Designing a nanobody against a DUF6907 domain: aromatic strands beside an acidic rim

The target is a DUF6907 domain-containing protein from Streptomyces, and the sequence here may be a single domain of it. The name marks a domain of unknown function.

The site considered here poses a mixed chemical problem. Its strands display aromatic residues, including W64, Y80, Y90 and F91, with small A82 among them. Nearby lie acidic residues such as E34, D36 and D66, while loops and a helix add small, fairly greasy residues such as A27, A28, V33 and A37. A binder has to decide where to be greasy, where to be polar and where to carry charge, and a side chain that suits one patch may be a poor fit a few residues away.

The binder is a nanobody, a single antibody domain that usually grips its target with three loops, CDR1, CDR2 and CDR3. Numbering runs sequentially along each chain as shown, not by an antibody scheme. Structures and outcomes alike are computed, not measured in a laboratory. Each round is compared with the best design so far, called the reference.

Target: MTARTVSIETSDHGTVEVPEPAWCTGAAHPDGVERDAIAHTGPTINVMADTERGPRRLLELLLWADAFPTPANRHGDAVYVAVQLLDGDYFGYDVTGLDGLAADLLEAAGRVRYMARRLAVENRGGDR

Starting binder: QVQLVESGGGSVQAGGSLRLSCAASGSGYFPVLMGWYRQAPGKQRELVAAIKFRGGTRYADFVKGRFTISRDNAKNTVYLQMNSLKPEDTAVYYCKANAFRISGQPELDEYWGQGTQVTVSS

The predicted pose of the binder on its target:
């Protein structure tokens, strides 16, 4: 048996059993929670940038899954990636959304590289 | 720390409509589930409607299609459109959020608004 279940005491539906994916840390299904809020979350992945004031977080990503999807949920939304951009706002991304984010980050990297080359030119020019 | 601010309550004649709003604020929290509960005098607080981060909804049986919960992702605000109101809907309506703190010790907590009064006259 490669899949497992966990028992969670809910505040509103007694004890429930939910399948637990291998990537789940358990942090989003404590006892005493509303059944509809029970979820699975993976470990966080942090994307950092070095600065003169130390490392700064550019974005934070984690797998997320509602344990009890409501009947109105779209079928493909059961598992997604939650992404924190800068100030702590979170957004949900599916595969297509993550591909788009990756494309945006690649474009941003190109713009940063352009500025690095511009700076190198200015520094060789001395007084420009 | 999540803070929830309700608005839109008031008095209306039976058969009328009201729209409640709940704006959530706070950083470092992921609002997994938001919803509305109500409490009439002498009664227990009861679920009215809830909406998940990705839009899945649940309604109490007494709603019977009269209320609609929705979410504006850009404003981090949840709405309850209440139509065909009855005197039995008179109660204080509370916004609730279950929000996951990611930094520090990750944990899922619940947060409540202050409540907004809805009064439906016969």
């Amino acid at each position: 048996m490669t899949a497992r279940t966990v028992s969670i005491e809910t505040s509103d539906h007694g004890t429930v059993e939910v399948p637990e994916p291998a990537w789940c840390t358990g942090a989003a299904h404590p006892d005493g929670v509303e059944r509809d809020a029970i979820a699975h979350t993976g470990p966080t992945i942090n994307v950092m940038a070095d600065t003169e004031r130390g490392p700064r977080r550019l974005l934070e990503l984690l797998l997320w899954a509602d344990a009890f999807p409501t009947p109105a949920n779209r079928h493909g939304d059961a598992v997604y990636v939650a992404v924190q951009l800068l100030d702590g706002d979170y957004f949900g991304y599916d595969v297509t959304g993550l591909d788009g984010l990756a494309a945006d980050l690649l474009e941003a990297a190109g713009r940063v590289r352009y500025m690095a080359r511009r700076l190198a030119v200015e520094n060789r020019g001395g007084d420009r | 720390q999540v803070q929830l601010v309700e608005s839109g309550g008031g008095s209306v004649q039976a058969g009328g409509s009201l729209r409640l709003s709940c704006a959530a604020s706070g950083s470092g929290y992921f609002p997994v589930l938001m919803g509305w509960y109500r409490q009439a005098p002498g009664k227990q607080r009861e679920l009215v409607a809830a909406i998940k981060f990705r839009g899945g909804t649940r309604y109490a049986d007494f709603v019977k299609g009269r209320f609609t919960i929705s979410r504006d992702n850009a404003k981090n605000t949840v709405y309850l459109q209440m139509n065909s109101l009855k005197p039995e809907d008179t109660a204080v309506y509370y916004c609730k959020a279950n929000a996951f703190r990611i930094s520090g010790q990750p944990e899922l907590d619940e947060y409540w608004g202050q409540g907004t009064q809805v009064t439906v006259s016969s």

1. There is reason to expect that L to E at position 108 makes binding to the target weaker. This position is in CDR3. The starting design has no clearly predicted placement on the target, and neither L108 nor E108 gives a dependable contact, so the structure cannot explain the drop. One possible reason is charge: the change swaps a greasy side chain for a negative one, and this site already holds several acids. The starting design remains the reference, with L108 in place.

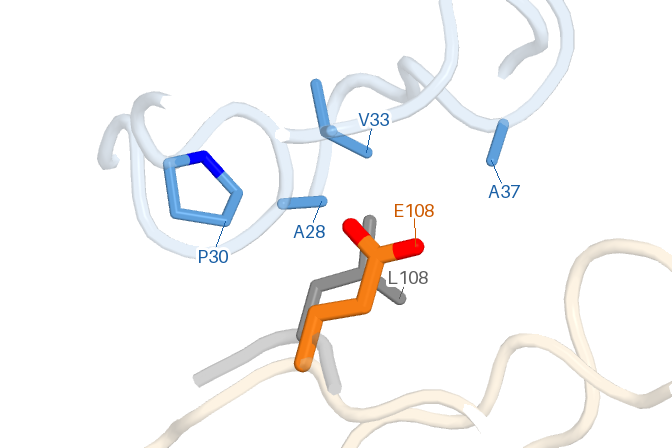
Close-up of L108E, with the old side chain in gray, the new one in orange and target residues A28, P30, V33 and A37 in blue. These views use one predicted model apiece and draw its polar contacts as dashes; a bond that most other predictions lack is treated as absent in the text.

2. Relative to the reference, T to Q at position 57 is predicted to make the interaction with the target neither stronger nor weaker. Position 57 is in CDR2. T57 has no reliable contact to begin with, and Q57 only grazes the target's T70, a loop residue. Glutamine is longer than threonine but still polar and uncharged, so a small effect is plausible. T57 stays.

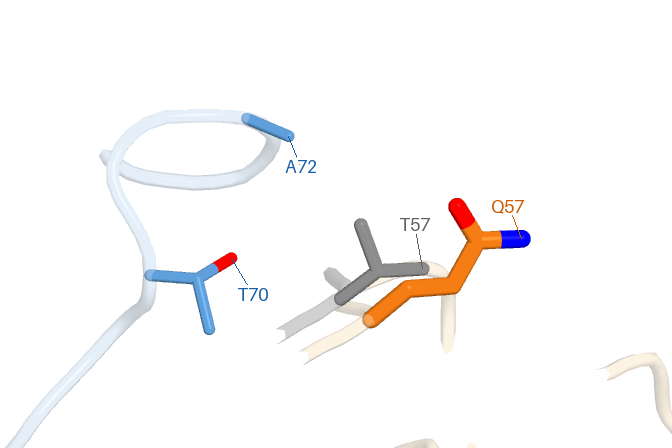
Close-up of T57Q beside target residues T70 and A72.

3. Variant G to Q at position 56 plus L to F at position 108 on the binder; predicted affinity matched to the reference. The first change is in CDR2 and the second in CDR3. None of the four side chains, old or new, has a trustworthy predicted contact, so the model offers no structural explanation. Because the two changes came together, the result also cannot say whether each is neutral or whether they offset one another. Neither is carried forward.

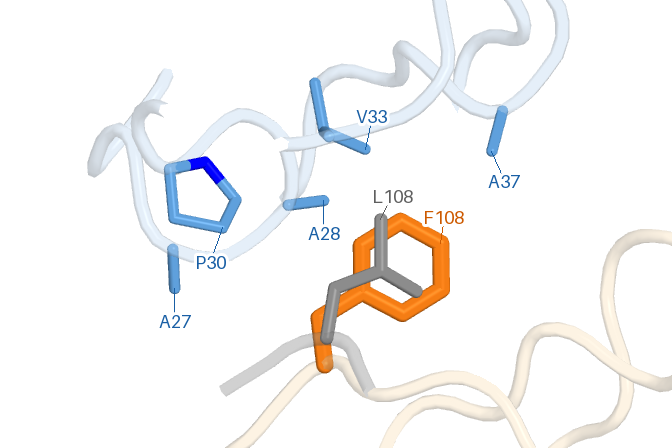
Close-up of L108F, with target residues A27, A28, P30, V33 and A37.

4. Entry note: the R to F variant at position 54 is predicted to bind the target about as tightly as the reference. This CDR2 change trades a long, positively charged side chain for an aromatic one, a large shift in character. Neither R54 nor F54 is placed with any certainty, though, so the contacts do not show why so little changes. R54 stays.

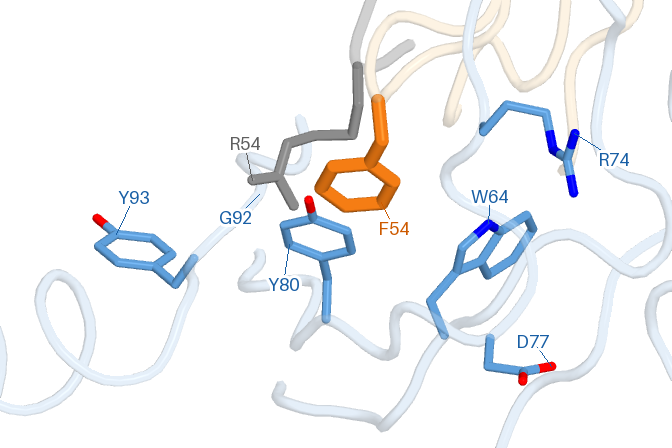
Close-up of R54F, with target residues W64, R74, D77, Y80, G92 and Y93.

5. If this binder is edited by Y to F at position 29, it is expected to bind the target just as strongly. The change, in CDR1, removes a hydroxyl group and keeps the aromatic ring. Y29 has no dependable contact, and F29 makes only a glancing one with the target's Y90. The hydroxyl probably contributes little here, though the uncertain placement leaves that open. Y29 stays.

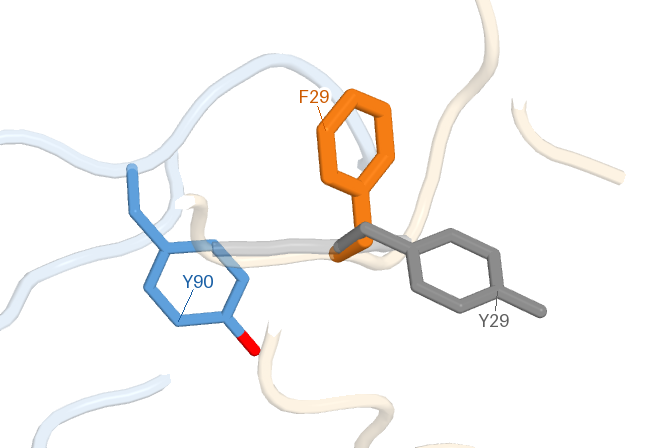
Close-up of Y29F beside target residue Y90.

6. With G to S at position 28 and N to Y at position 98, binding is predicted to improve. Position 28 is in CDR1 and position 98 in CDR3. Neither original residue has a clear contact. In the new model, S28 lightly meets the target's Q84, while Y98 lies against V33, E34 and A37 and hydrogen-bonds to the backbone of E34. Tyrosine can offer both a greasy ring and a polar hydroxyl, which plausibly suits this mixed patch. The changes were made together, so the gain cannot be divided between them. Both are carried forward, and the design with S28 and Y98 becomes the reference.

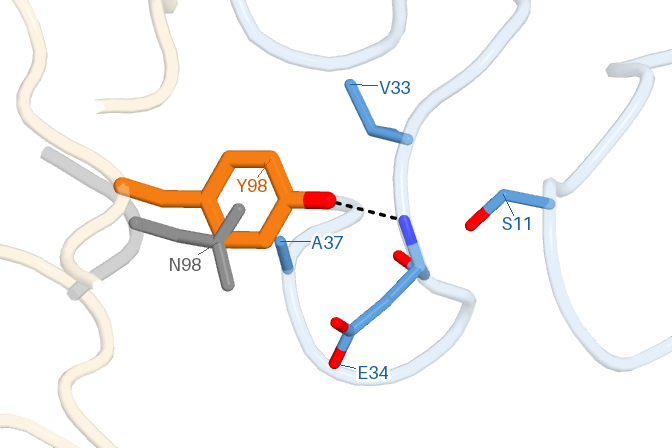
Close-up of N98Y, with target residues S11, V33, E34 and A37.

7. There is reason to expect that F to L at position 53 makes binding to the target weaker. In the reference, F53 in CDR2 rests against the target's Y80, Y90 and F91. L53 keeps only a slight contact with Y80. Leucine is still greasy, but it is smaller and lacks an aromatic ring, so it probably covers this aromatic surface less well. F53 stays.

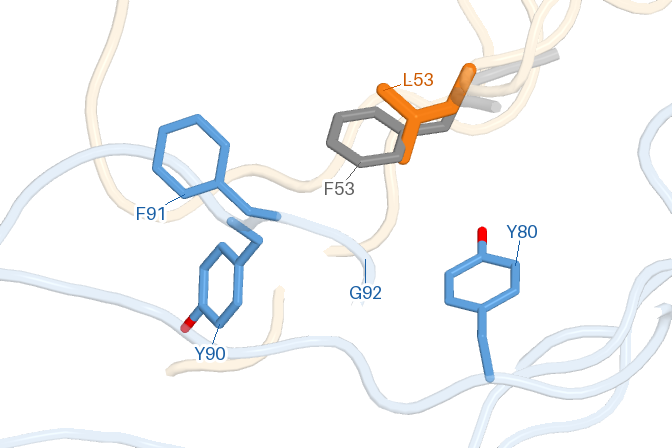
Close-up of F53L, with target residues Y80, Y90, F91 and G92.

8. Relative to the reference, F to E at position 53 is predicted to make the interaction with the target much weaker. The phenylalanine again starts against Y80, Y90 and F91, and E53 has no dependable contact with any of them. A negative charge is a poor substitute for a greasy ring on an aromatic surface, which likely explains a larger loss than leucine gave at the same position. F53 stays.

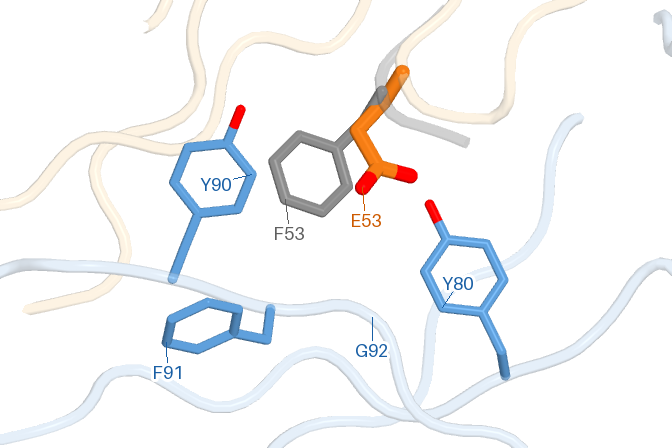
Close-up of F53E, with target residues Y80, Y90, F91 and G92.

9. Variant Y to I at position 98 on the binder; predicted affinity decreased relative to the reference. Y98 in CDR3 contacts V33, E34 and A37 and hydrogen-bonds to the backbone of E34. With I98, no reliable contact remains. Isoleucine is greasy but has neither a ring nor a hydroxyl, so it cannot replace that hydrogen bond. This supports tyrosine at 98, although it does not reveal how much S28 contributed when the two arrived together. Y98 stays.

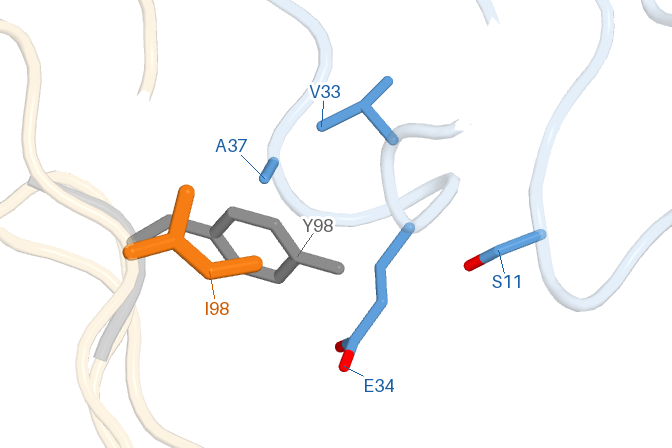
Close-up of Y98I, with target residues S11, V33, E34 and A37.

10. Entry note: the variant with T to Y at position 57 and S to K at position 103 is predicted to bind the target far less tightly than the reference. In the reference, T57 in CDR2 just reaches T70, and S103 in CDR3 just reaches E60. Both light contacts disappear from the new model. Lysine beside an acid such as E60 might look attractive on charge alone, but no such pairing is predicted. Both new side chains are much bulkier than the old ones, which may be the trouble, yet nothing here separates one from the other. T57 and S103 stay.

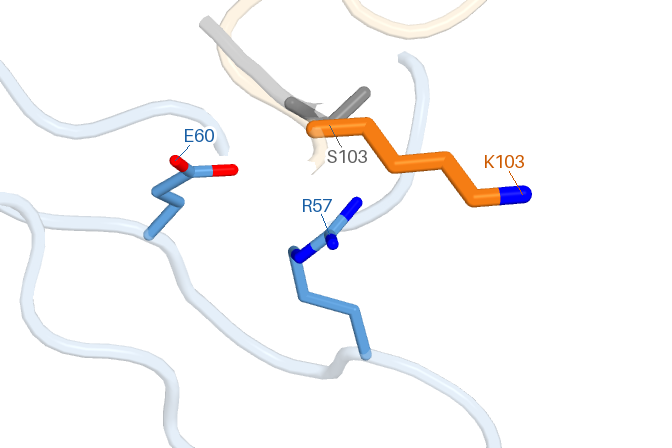
Close-up of S103K, with target residues R57 and E60.

11. If this binder is edited by F to R at position 30, it is expected to bind the target less strongly. F30 in CDR1 sits against W64, Y80, A82 and Y90 on the target's strands. R30 has no dependable contact with them. The likely reason is polarity: a charged side chain is costly to bury against a greasy surface unless it finds a partner, and none is predicted. F30 stays.

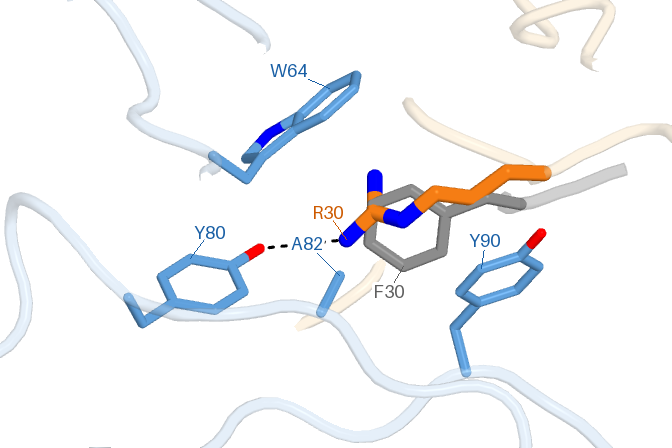
Close-up of F30R, with target residues W64, Y80, A82 and Y90.

12. With F to I at position 30, binding is predicted to improve. I30 still touches W64 and Y90 but gives up Y80 and A82, so the gain does not come from more contact at this position. Around it, S28 gains a hydrogen bond to Q84, V32 now meets A37, and K52 lies against D36 while losing its salt bridge with D66. A smaller greasy side chain may let its neighbors settle better. I30 is carried forward, joining S28 and Y98 in the new reference.

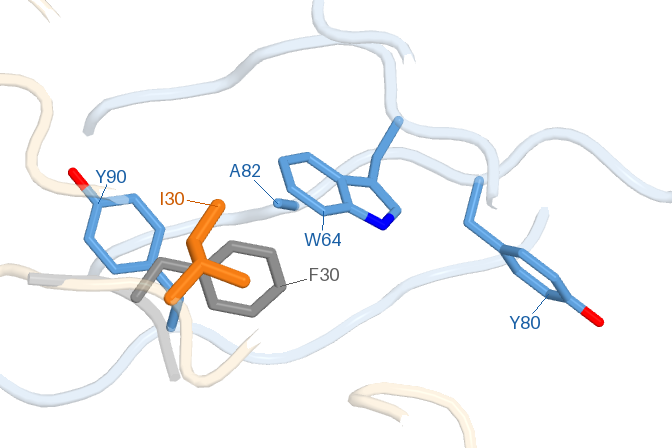
Close-up of F30I, with target residues W64, Y80, A82 and Y90.

13. There is reason to expect that F to V at position 100 makes binding to the target weaker. In the reference, F100 in CDR3 covers A27, A28, T41 and W64, whereas V100 keeps only A28. Elsewhere, I30 gains L62 and L108 gains contacts with A27 and A28, but S28 loses its hydrogen bond to Q84, K52 loses its salt bridge with D36, and R58 no longer lies against D36. Valine is probably too small to fill the space phenylalanine occupied. F100 stays.

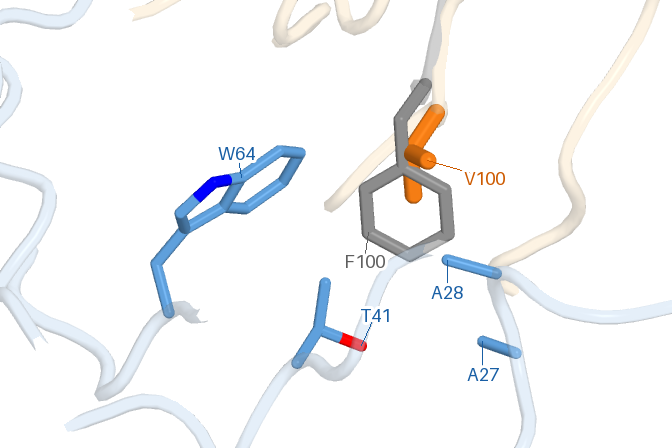
Close-up of F100V, with target residues A27, A28, T41 and W64.

14. Relative to the reference, R to M at position 54 is predicted to make the interaction with the target stronger. Both R54 and M54 lie against Y80 and G92, so the contacts alone do not account for the gain. Nearby, F53 picks up A82, while F100 loses W64. One plausible reason is that methionine offers greasy contact without the cost of burying a charge. Phenylalanine, also uncharged, brought no gain here earlier, but that was in the starting design, whose placement was unclear. M54 is carried forward, alongside S28, I30 and Y98.

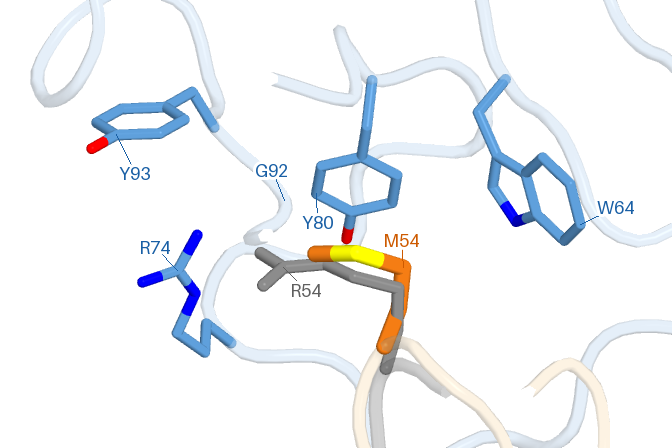
Close-up of R54M, with target residues W64, R74, Y80, G92 and Y93.

15. Variant T to H at position 57 plus F to A at position 100 on the binder; predicted affinity decreased relative to the reference. H57 gains a hydrogen bond to T70, but through its own backbone, not its side chain. At position 100, phenylalanine's contacts with A27, A28 and T41 give way to no steady contact. L108 gains A28, while K52 loses a hydrogen bond to the backbone of D36. The loss of a large greasy side chain is a likely contributor, in line with the valine result at 100, but the share due to H57 is unknown. T57 and F100 stay.

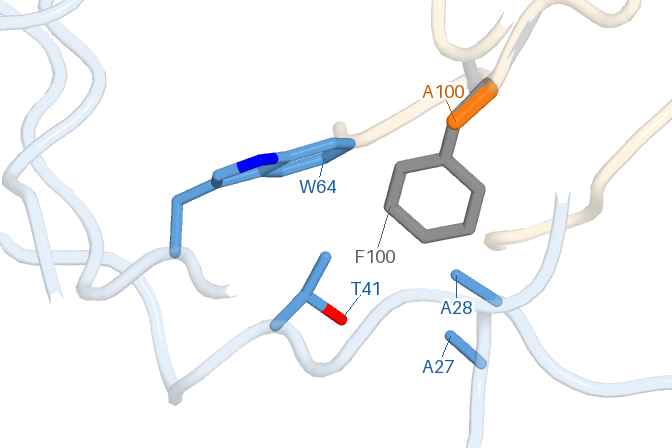
Close-up of F100A, with target residues A27, A28, T41 and W64.

16. Entry note: the I to Q variant at position 30 is predicted to bind the target far less tightly than the reference. Q30 touches the same two residues as I30, W64 and Y90, so a simple list of neighbors misses the problem. Glutamine's polar end is probably a poor match for this greasy surface. Other contacts shift too: S28 loses its hydrogen bond to Q84, and K52 trades its salt bridge and backbone hydrogen bond at D36 for a salt bridge with D66. I30 stays.

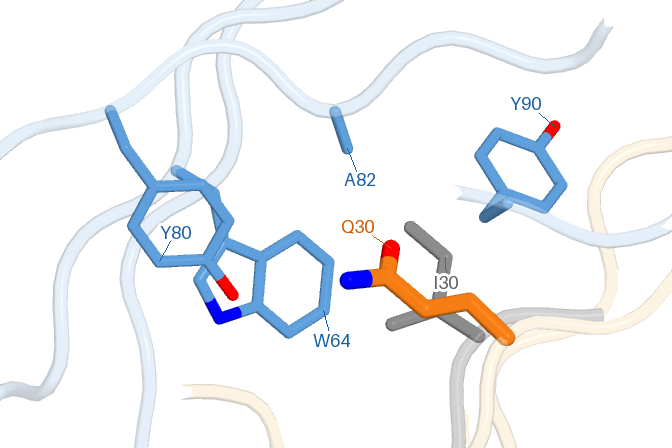
Close-up of I30Q, with target residues W64, Y80, A82 and Y90.

The best design overall is therefore the one from round 14. It differs from the start by G28S, F30I, R54M and N98Y, is predicted to bind far better than the starting design, and has a confidently modelled interface.

Final binder: QVQLVESGGGSVQAGGSLRLSCAASGSSYIPVLMGWYRQAPGKQRELVAAIKFMGGTRYADFVKGRFTISRDNAKNTVYLQMNSLKPEDTAVYYCKAYAFRISGQPELDEYWGQGTQVTVSS

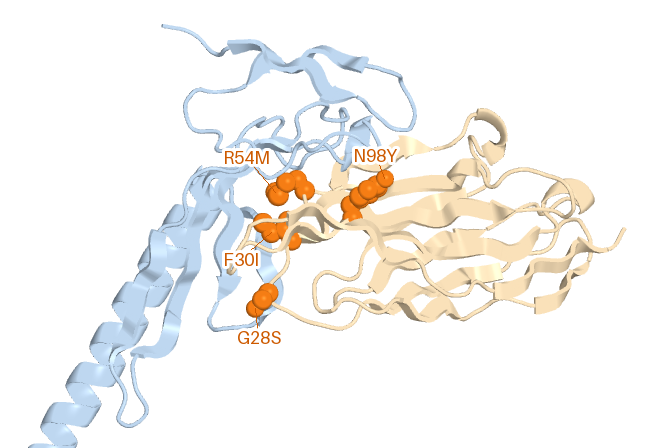
The whole final complex, with the target in pale blue, the binder in pale orange and the side chains that differ from the start shown as orange spheres.

What this target wants from a binder, as far as the predictions go, is greasy side chains on its strands and well-placed polar or charged groups at its acidic edge. Position 53 favors phenylalanine, which in the final model meets W64, A82, Y90, F91 and G92; leucine is predicted to be weaker there and glutamate much weaker. Position 30 favors a compact greasy residue: isoleucine over phenylalanine, with arginine and glutamine both predicted to cost binding. Position 100 favors a large aromatic side chain against A27, A28 and T41. Valine falls short, and alanine did too, though alongside a second change.

Position 98 favors tyrosine, which combines greasy contact with a hydrogen bond to the backbone of E34. Position 54 favors methionine over arginine beside Y80 and G92, while phenylalanine was tried there only in the poorly placed starting design. Serine at 28 hydrogen-bonds to Q84 in the final model, but it arrived with Y98, so its own value is unproven.

Positive charge appears useful near the acids. In the final model K52 and R58 form salt bridges with D36, and K96 forms one with E34. None of these three was varied, so their importance is inferred from contacts alone.

The predictions favor avoiding charged or polar side chains against the aromatic strands, small replacements at position 100, and an acid at position 108. They are less clear about position 57: glutamine was neutral in the starting design, and tyrosine and histidine were tried only alongside other changes. The broader lesson is to match the character of each patch before counting contacts, since glutamine and isoleucine at position 30 touch the same residues with very different predicted results.